# Mutating a nanobody against HypA

The target is the bacterial hydrogenase maturation nickel metallochaperone HypA: MHETHLFKNILKYLEAEEKEASKKIAKIYVTISEFGTLTPEHFEDHCRETFSGTKWEDMDIEIDRIPFGPEFNITKIDFAN

The starting nanobody, numbered sequentially along its chain, is: QVQLQESGGGLVQPGGSLRLSCSASGSIISRYRLGWYRQALGKQRELVANIGPSGSTDYIDSVKGRFTISRDNAKNMVYLQMNSLKPEDTAVYFCNAKYRFIYRGGGGYNYWGQGTQVTVSS

Predicted starting complex, target first:
């Protein structure tokens, strides 16, 4: 997976979800496949780079490794008040 | 490992002010979400305020406008300024440090202090 493309898609997705909910995102839940090249550590590093200076800079992220499924998926979003 | 130590609790009259401090040792906390929780006698521990690594803050409704959380990363400190105190603010106050990346099934980086008593009574 090309990580730059992944993170551009994540940003677009989070903006759309905030707009639809009319609430700020406080936490996201993600899954990362055990069989892809994306590791949780690489994901963390990219999150720091991508979200720095954005409204999601302090967003909490819960990571679950899965043996089967897509290389990456956002499975749940918690909104702030 | 992060070790948290609260201070600044005490007895105060309604309408008074207190400032709680929490020092962290054992590791640098600049990448952690820091928070204050409280537990009144016979009740569950509840969030009061938290502050993210970049300084974003969040408060429960009952303390908005009265309490202010802040952090000093250079000193590894977090503070809770409590103004206009009410009897219902009486509780043990706990400092908390939580890493923003949480791993399901892995060891959590979620640390607690031992607490400091705040009592608001006439």
């Amino acid at each position: 997976m090309h990580e730059t493309h992944l993170f551009k898609n994540i940003l677009k997705y989070l903006e759309a979800e905030e707009k639809e909910a009319s609430k700020k995102i406080a936490k996201i839940y993600v899954t990362i496949s055990e069989f892809g090249t994306l590791t949780p550590e690489h994901f963390e590093d990219h999150c720091r780079e991508t979200f720095s200076g954005t409204k999601w800079e302090d967003m909490d992220i819960e990571i679950d490794r899965i043996p089967f499924g897509p290389e990456f998926n956002i499975t749940k979003i918690d909104f702030a008040n | 490992q992060v070790q948290l130590q609260e201070s600044g609790g005490g007895l105060v009259q309604p309408g008074g002010s207190l400032r709680l401090s929490c020092s962290a040792s054992g590791s640098i906390i600049s990448r952690y979400r820091l928070g204050w929780y409280r537990q009144a006698l016979g009740k569950q521990r509840e969030l009061v305020a938290n502050i993210g690594p970049s300084g974003s803050t969040d408060y429960i409704d009952s303390v908005k406008g009265r309490f202010t959380i802040s952090r000093d990363n250079a000193k590894n400190m977090v503070y809770l300024q409590m103004n206009s105190l009410k009897p219902e603010d009486t509780a043990v106050y706990f400092c908390n440090a939580k890493y923003r990346f949480i791993y399901r099934g892995g060891g959590g980086y979620n640390y607690w202090g031992q607490g400091t008593q705040v009592t608001v009574s006439s």

All structures and binding changes here come from computation, not from observation.

## Trial 1: I102P

Q: In the binder's CDR3, I102 makes backbone hydrogen bonds with target strand residues I61 and I63 and rests against E62. Should I worry that I102P might wreck binding?

A: Yes, predicted binding worsens, and no reliable pose emerges. Proline lacks a backbone NH, so it probably disrupts the pairing with the target strand.

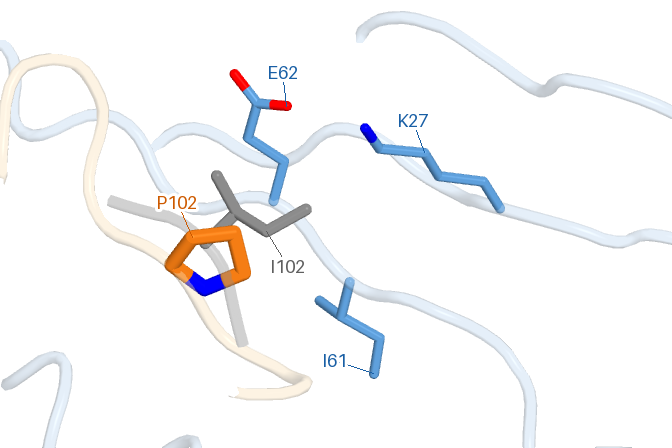
I102P near target K27, I61 and E62, with the old side chain gray, the new one orange and target residues blue. Dashes in these pictures mark polar contacts in a single prediction; the description keeps to bonds found in a majority of the models.

## Trial 2: Y103G

Q: The binder's Y103 lies against target P40, E44 and I63 and hydrogen-bonds to E44. Does Y103G improve binding?

A: No, computed binding declines, and the placement becomes uncertain. Glycine probably leaves the space between the target's helix and strand unfilled.

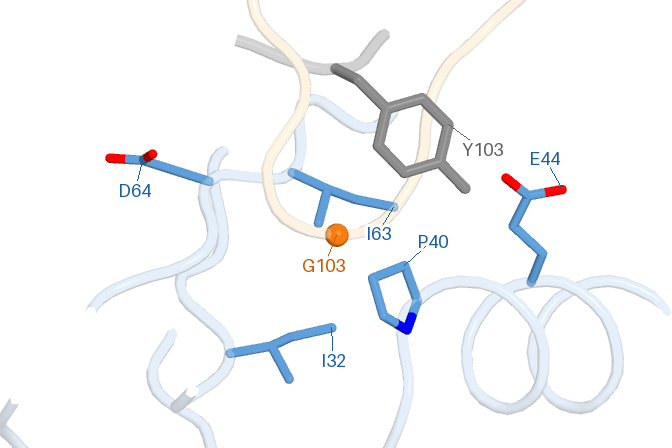
Y103G laid onto the earlier pose, with target I32, P40, E44, I63 and D64.

## Trial 3: K98R

Q: K98, in the binder's CDR3, has no lasting contact with the target. Is binding lost with K98R?

A: No, a gain is predicted, and this becomes the working design. R98 forms a salt bridge with target D60, and the binder's F101 now also touches target I63. Arginine's longer reach and broad charged tip likely suit D60 better.

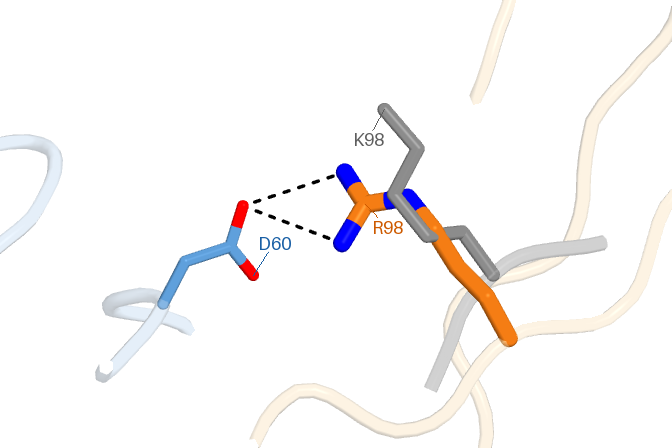
K98R with target D60.

## Trial 4: G52P, F101I, R104A

Q: The binder's G52, in CDR2, grazes target D58, while F101 sits against E44, C47, I61 and I63. Its R104 pairs backbones with I63 and lies along D64 in a salt bridge. Is the G52P, F101I, R104A variant better, worse or equivalent?

A: Far worse by prediction, with no dependable pose. A stiffened CDR2, a missing aromatic ring or a lost charge could each be responsible.

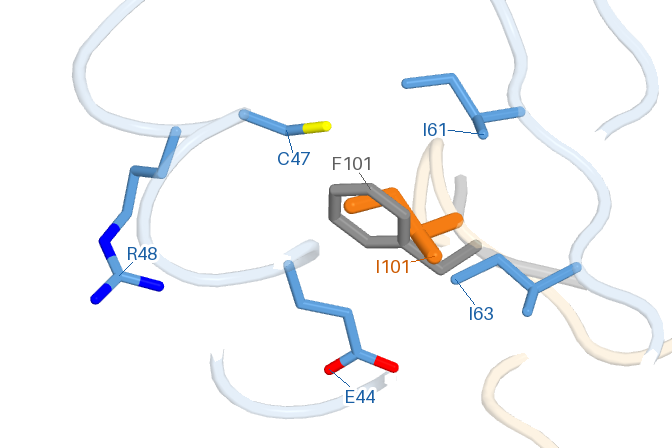
F101I with target E44, C47, R48, I61 and I63.

## Trial 5: R33A, S56T, R98N

Q: The binder's R33 (CDR1) and S56 (CDR2) hydrogen-bond to target loop residue D58, and both R33 and R98 form salt bridges with D60. With R33A, S56T and R98N, does the binder hold on differently?

A: Yes, its modelled hold is much weaker and its position unresolved. Removing both positive partners of D60 is a plausible cause, though S56T may contribute.

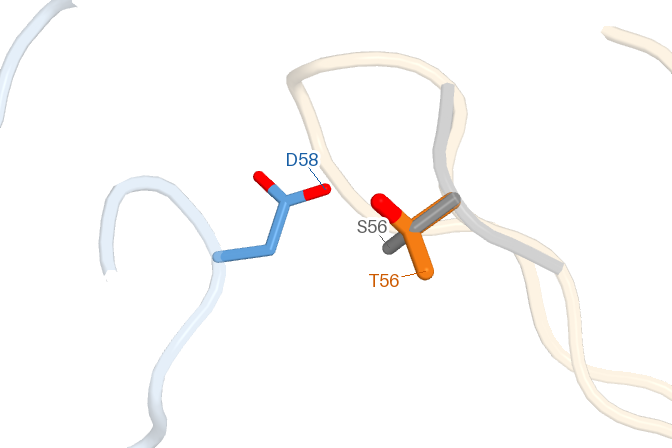
S56T laid onto the earlier pose, with target D58.

## Trial 6: S56K, G106S

Q: The binder's S56 nestles against target D58 and hydrogen-bonds to it, while G106 in CDR3 has no regular partner. Might S56K with G106S damage binding?

A: No, the pair is expected to enhance it, and both join the working design. Neither new residue contacts the target consistently. Binder S54 gains a hydrogen bond to E57 and I102 meets D60, but R33 loses its bonds to D58 and D60, and P53 leaves D58. These contacts do not explain the gain.

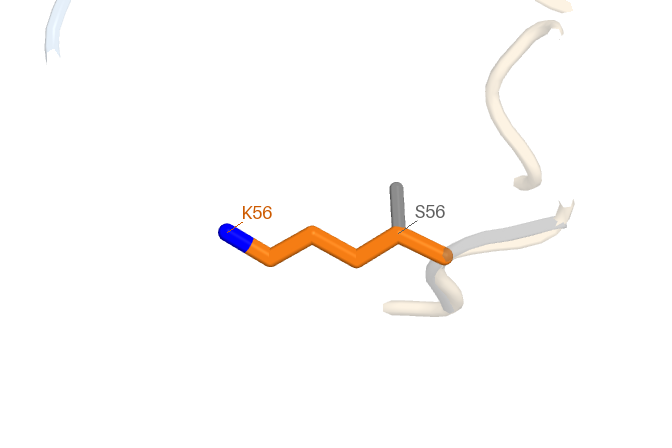
S56K with the old binder laid onto the new pose and no target residue close enough to draw.

## Trial 7: S54H, R100W, F101W

Q: The binder's S54 hydrogen-bonds to target E57. Its R100 bonds to the backbones of W56, E57, M59 and I61, and F101 touches E44, C47, I61 and I63. Do S54H, R100W and F101W improve on the working design?

A: No, predicted binding falls sharply, and no trustworthy complex forms. Tryptophan probably cannot reproduce arginine's bonds to the target loop, and the bulkier rings may crowd the interface, but the effects cannot be separated.

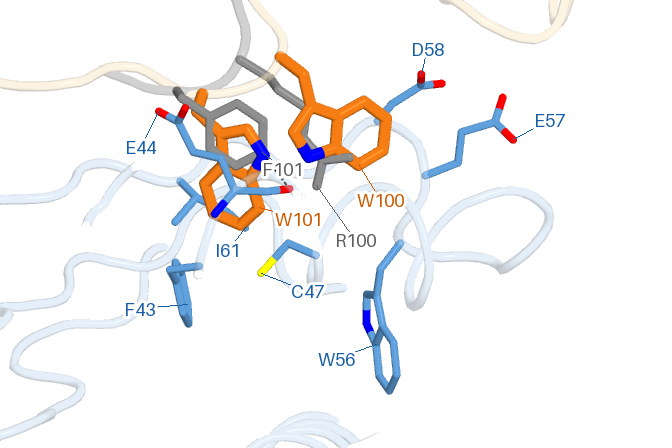
F101W and R100W with target F43, E44, C47, W56, E57, D58 and I61.

## Trial 8: R33N

Q: The binder's R33 now only brushes target D58. Is binding lost with R33N?

A: Yes, computed binding declines. Yet N33 hydrogen-bonds to target D60, binder P53 returns to D58, and S54 adds contacts with E57 and D58. The contacts do not account for the decline; perhaps this acidic patch prefers a positive charge nearby.

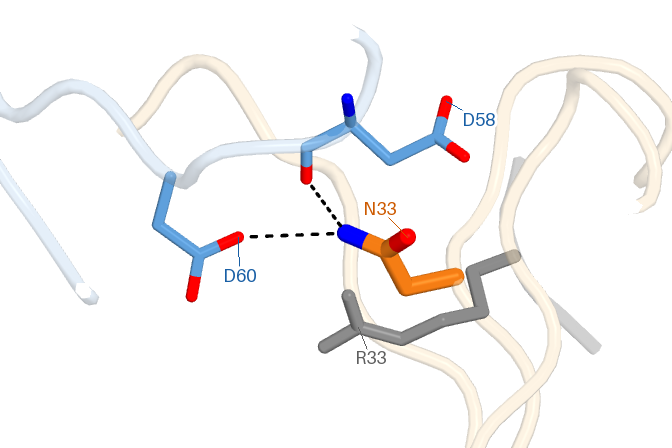
R33N with target D58 and D60.

## Trial 9: Y103F

Q: The binder's Y103 still rests on target P40, E44 and I63, with a hydrogen bond to E44. Is Y103F better, worse or equivalent?

A: Much worse in the prediction, with no settled pose. Only the hydroxyl is removed, suggesting that the bond to E44 matters. That does not explain why glycine cost less in an earlier design.

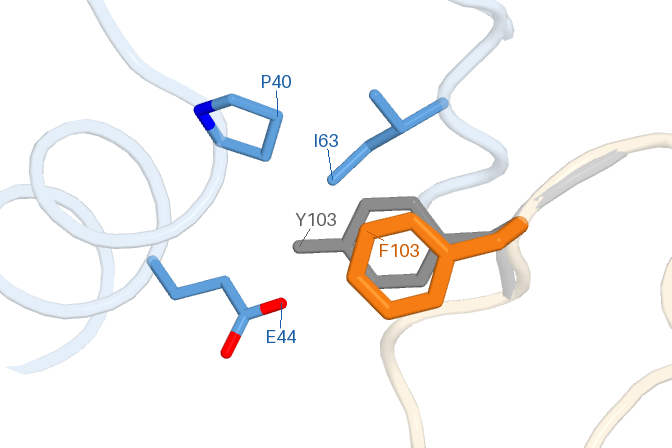
Y103F with target P40, E44 and I63.

## Trial 10: I28T, R31D, G52A

Q: In the binder's CDR1, R31 lies against the similarly charged target helix residue R48. Binder I28 and G52 have no persistent contacts. Do I28T, R31D and G52A change the binder's hold?

A: Yes, it is predicted to hold on better, and all three enter the working design. D31 forms a salt bridge with R48, A52 rests on D58, and T28 stays free. Binder R33 regains its bonds to D58 and D60, S54 touches E57 without its hydrogen bond, R100 releases W56, and I102 leaves D60. Turning repulsion into attraction likely helps, though this trial cannot apportion credit.

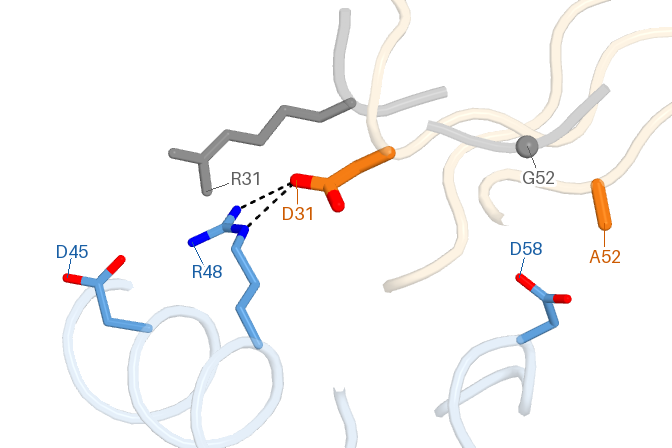
R31D and G52A with target D45, R48 and D58.

## Trial 11: A52V, R100T

Q: The binder's A52 sits against target D58, and R100 bonds to the backbones of E57, M59 and I61. Should I worry about A52V with R100T?

A: Yes, binding is expected to worsen greatly, and the pose is unreliable. Threonine is probably too short to reach the loop's backbone, and valine may crowd D58.

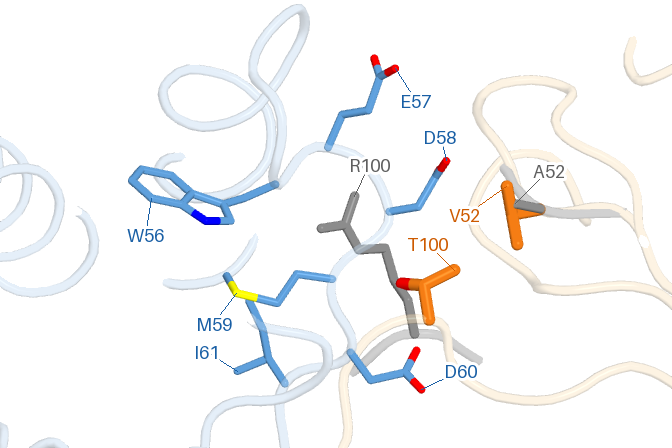
R100T and A52V laid onto the earlier pose, with target W56, E57, D58, M59, D60 and I61.

## Trial 12: Y99S

Q: Y99, in the binder's CDR3, hydrogen-bonds to target E44 and R48 and leans on E44. Does Y99S improve on the working design?

A: Yes, modelled binding improves, and Y99S is kept. S99 makes no lasting target contact. Binder K56 gains a salt bridge with target E57 but nears the like charge of K24, and D31 similarly approaches E44. Removing the ring may let the binder settle more comfortably, though the contacts give no clear reason.

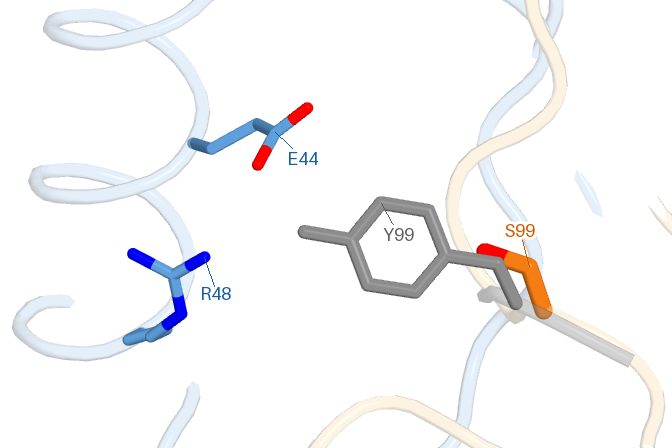
Y99S with target E44 and R48.

## Trial 13: D31R

Q: The binder's D31 has a salt bridge with target R48 and sits near the negative E44. Is binding lost with D31R?

A: Yes, predicted binding drops steeply. R31 pairs with E44 but faces the positive R48. Binder R33 loses its bridge to D60, and S54 trades a backbone bond with D58 for a bond to E57. This lone reversal supports a benefit from aspartate here, with R48 apparently the more useful partner.

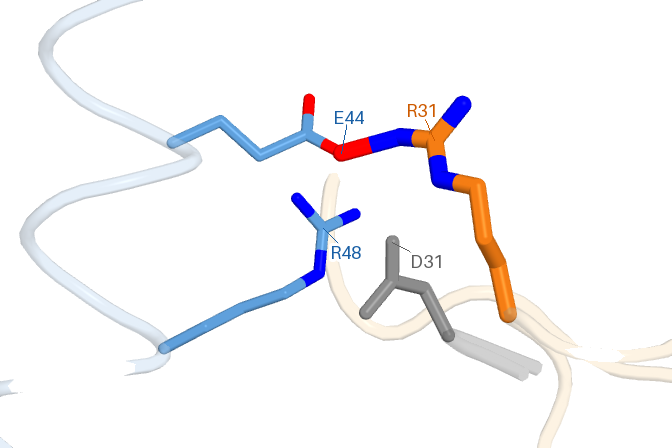
D31R with target E44 and R48.

## Trial 14: D31G, R104S

Q: The binder's D31 pairs with target R48, while R104 forms salt bridges with E62 and D64 and a backbone bond with I63. Is D31G with R104S better, worse or equivalent?

A: Far worse, as computed. G31 loses touch with the target, and binder K56 loses its bridge to E57. S104 keeps the backbone bond, touches D64 and hydrogen-bonds to E62, but has no charge. The lost salt bridges are the likely cost.

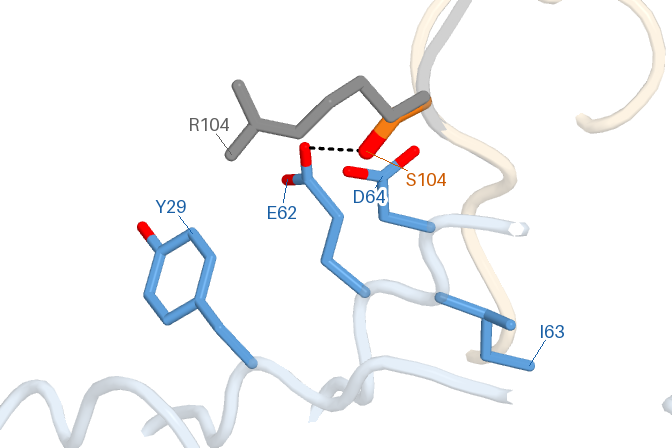
R104S with target Y29, E62, I63 and D64.

## Trial 15: D31Y, Y103W

Q: The binder's D31 bridges to target R48, and Y103 touches P40, E44 and I63, hydrogen-bonding to E44. Does the D31Y, Y103W variant hold on differently?

A: Yes, its predicted hold weakens. W103 keeps those contacts and also reaches target I32, F43 and R65. Y31 and binder F101 lie against R48, but the salt bridge is gone. Extra packing may not repay that loss, though tryptophan's own effect is unknown.

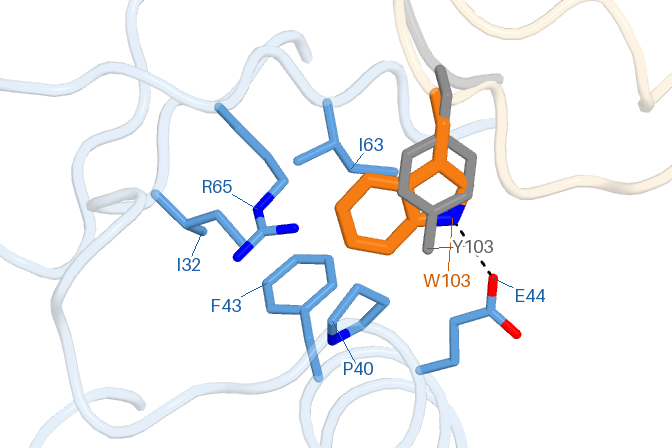
Y103W with target I32, P40, F43, E44, I63 and R65.

## Trial 16: R33S, F101L

Q: The binder's R33 bonds to target D60 and the backbone of D58, while F101 rests on E44, C47 and I61. Could R33S with F101L wreck binding?

A: Yes, a large decline is predicted, with no clear pose. Serine lacks arginine's reach and charge, and leucine may fit the helix–strand groove less well than a flat ring. Either could be the cause.

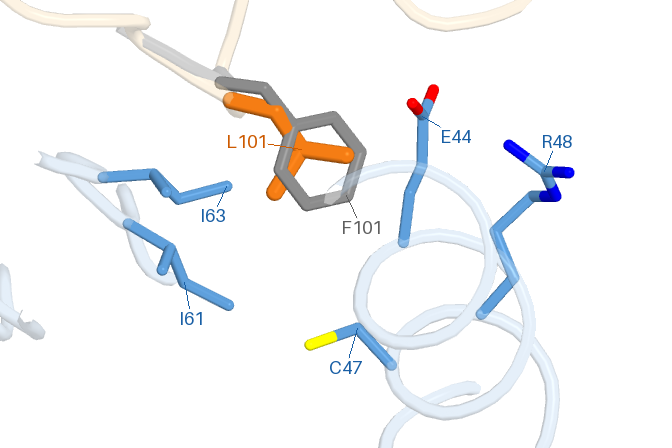
F101L with target E44, C47, R48, I61 and I63.

## Trial 17: D31Y, R104S

Q: The binder's D31 forms a salt bridge with target R48, as R104 does with E62 and D64. Do D31Y and R104S improve on the working design?

A: No, computed binding declines. S104 again keeps its backbone bond to I63 and hydrogen-bonds to E62, while binder K56 loses its bridge to E57. Y31 and F101 lean on R48, and R100 on D58. The drop is milder than with D31G and R104S, suggesting that tyrosine's contact with R48 offers partial compensation.

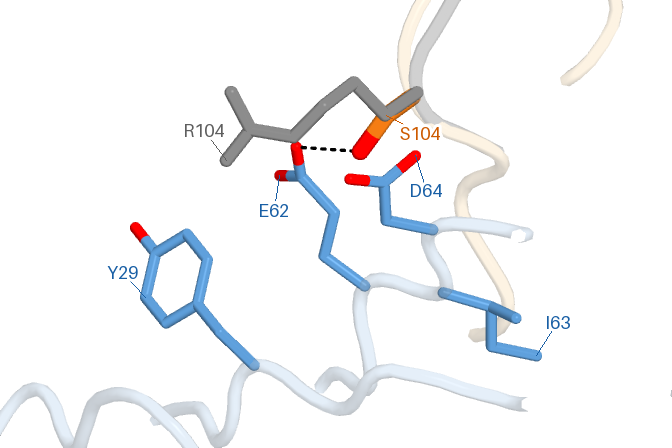
R104S with target Y29, E62, I63 and D64.

## The overall best design

The working design from trial 12 carries I28T, R31D, G52A, S56K, K98R, Y99S and G106S. It is predicted to bind far better than the start, with a confidently modelled interface.

Its sequence is: QVQLQESGGGLVQPGGSLRLSCSASGSTISDYRLGWYRQALGKQRELVANIAPSGKTDYIDSVKGRFTISRDNAKNMVYLQMNSLKPEDTAVYFCNARSRFIYRGSGGYNYWGQGTQVTVSS

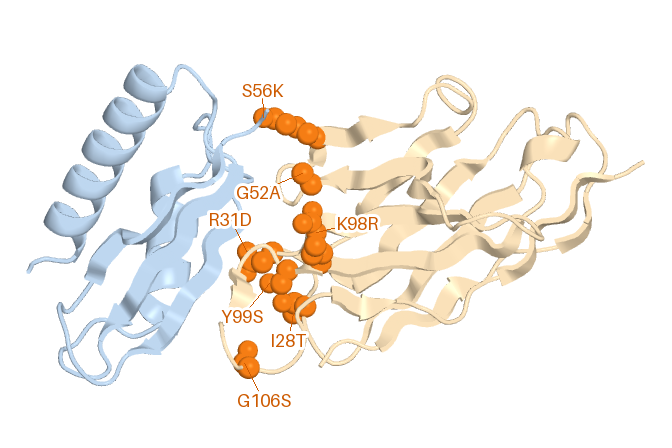
The whole final complex, with the target pale blue, the binder pale orange and side chains that differ from the start as orange spheres.

## What HypA wants from a binder

The predictions favor a CDR3 whose backbone, at R100, I102 and R104, pairs with the target strand at I61 and I63. Beside it, F101 covers target E44, C47 and I61, and Y103 supplies both a ring against P40 and I63 and a hydrogen bond to E44.

They also favor complementary charges: binder D31 opposite target R48, R33 and R98 at D60, and R104 at E62 and D64. The target's E57–M59 loop takes hydrogen bonds from binder R100 and S54, with the small A52 and the positive K56 alongside. At binder position 99, serine does better than tyrosine despite giving up contacts.

The predictions argue against proline at 102, glycine or phenylalanine at 103, arginine at 31 and asparagine at 33. Replacing A52, S54, R100, F101 or R104 also looks risky, although those replacements were only tried in combinations.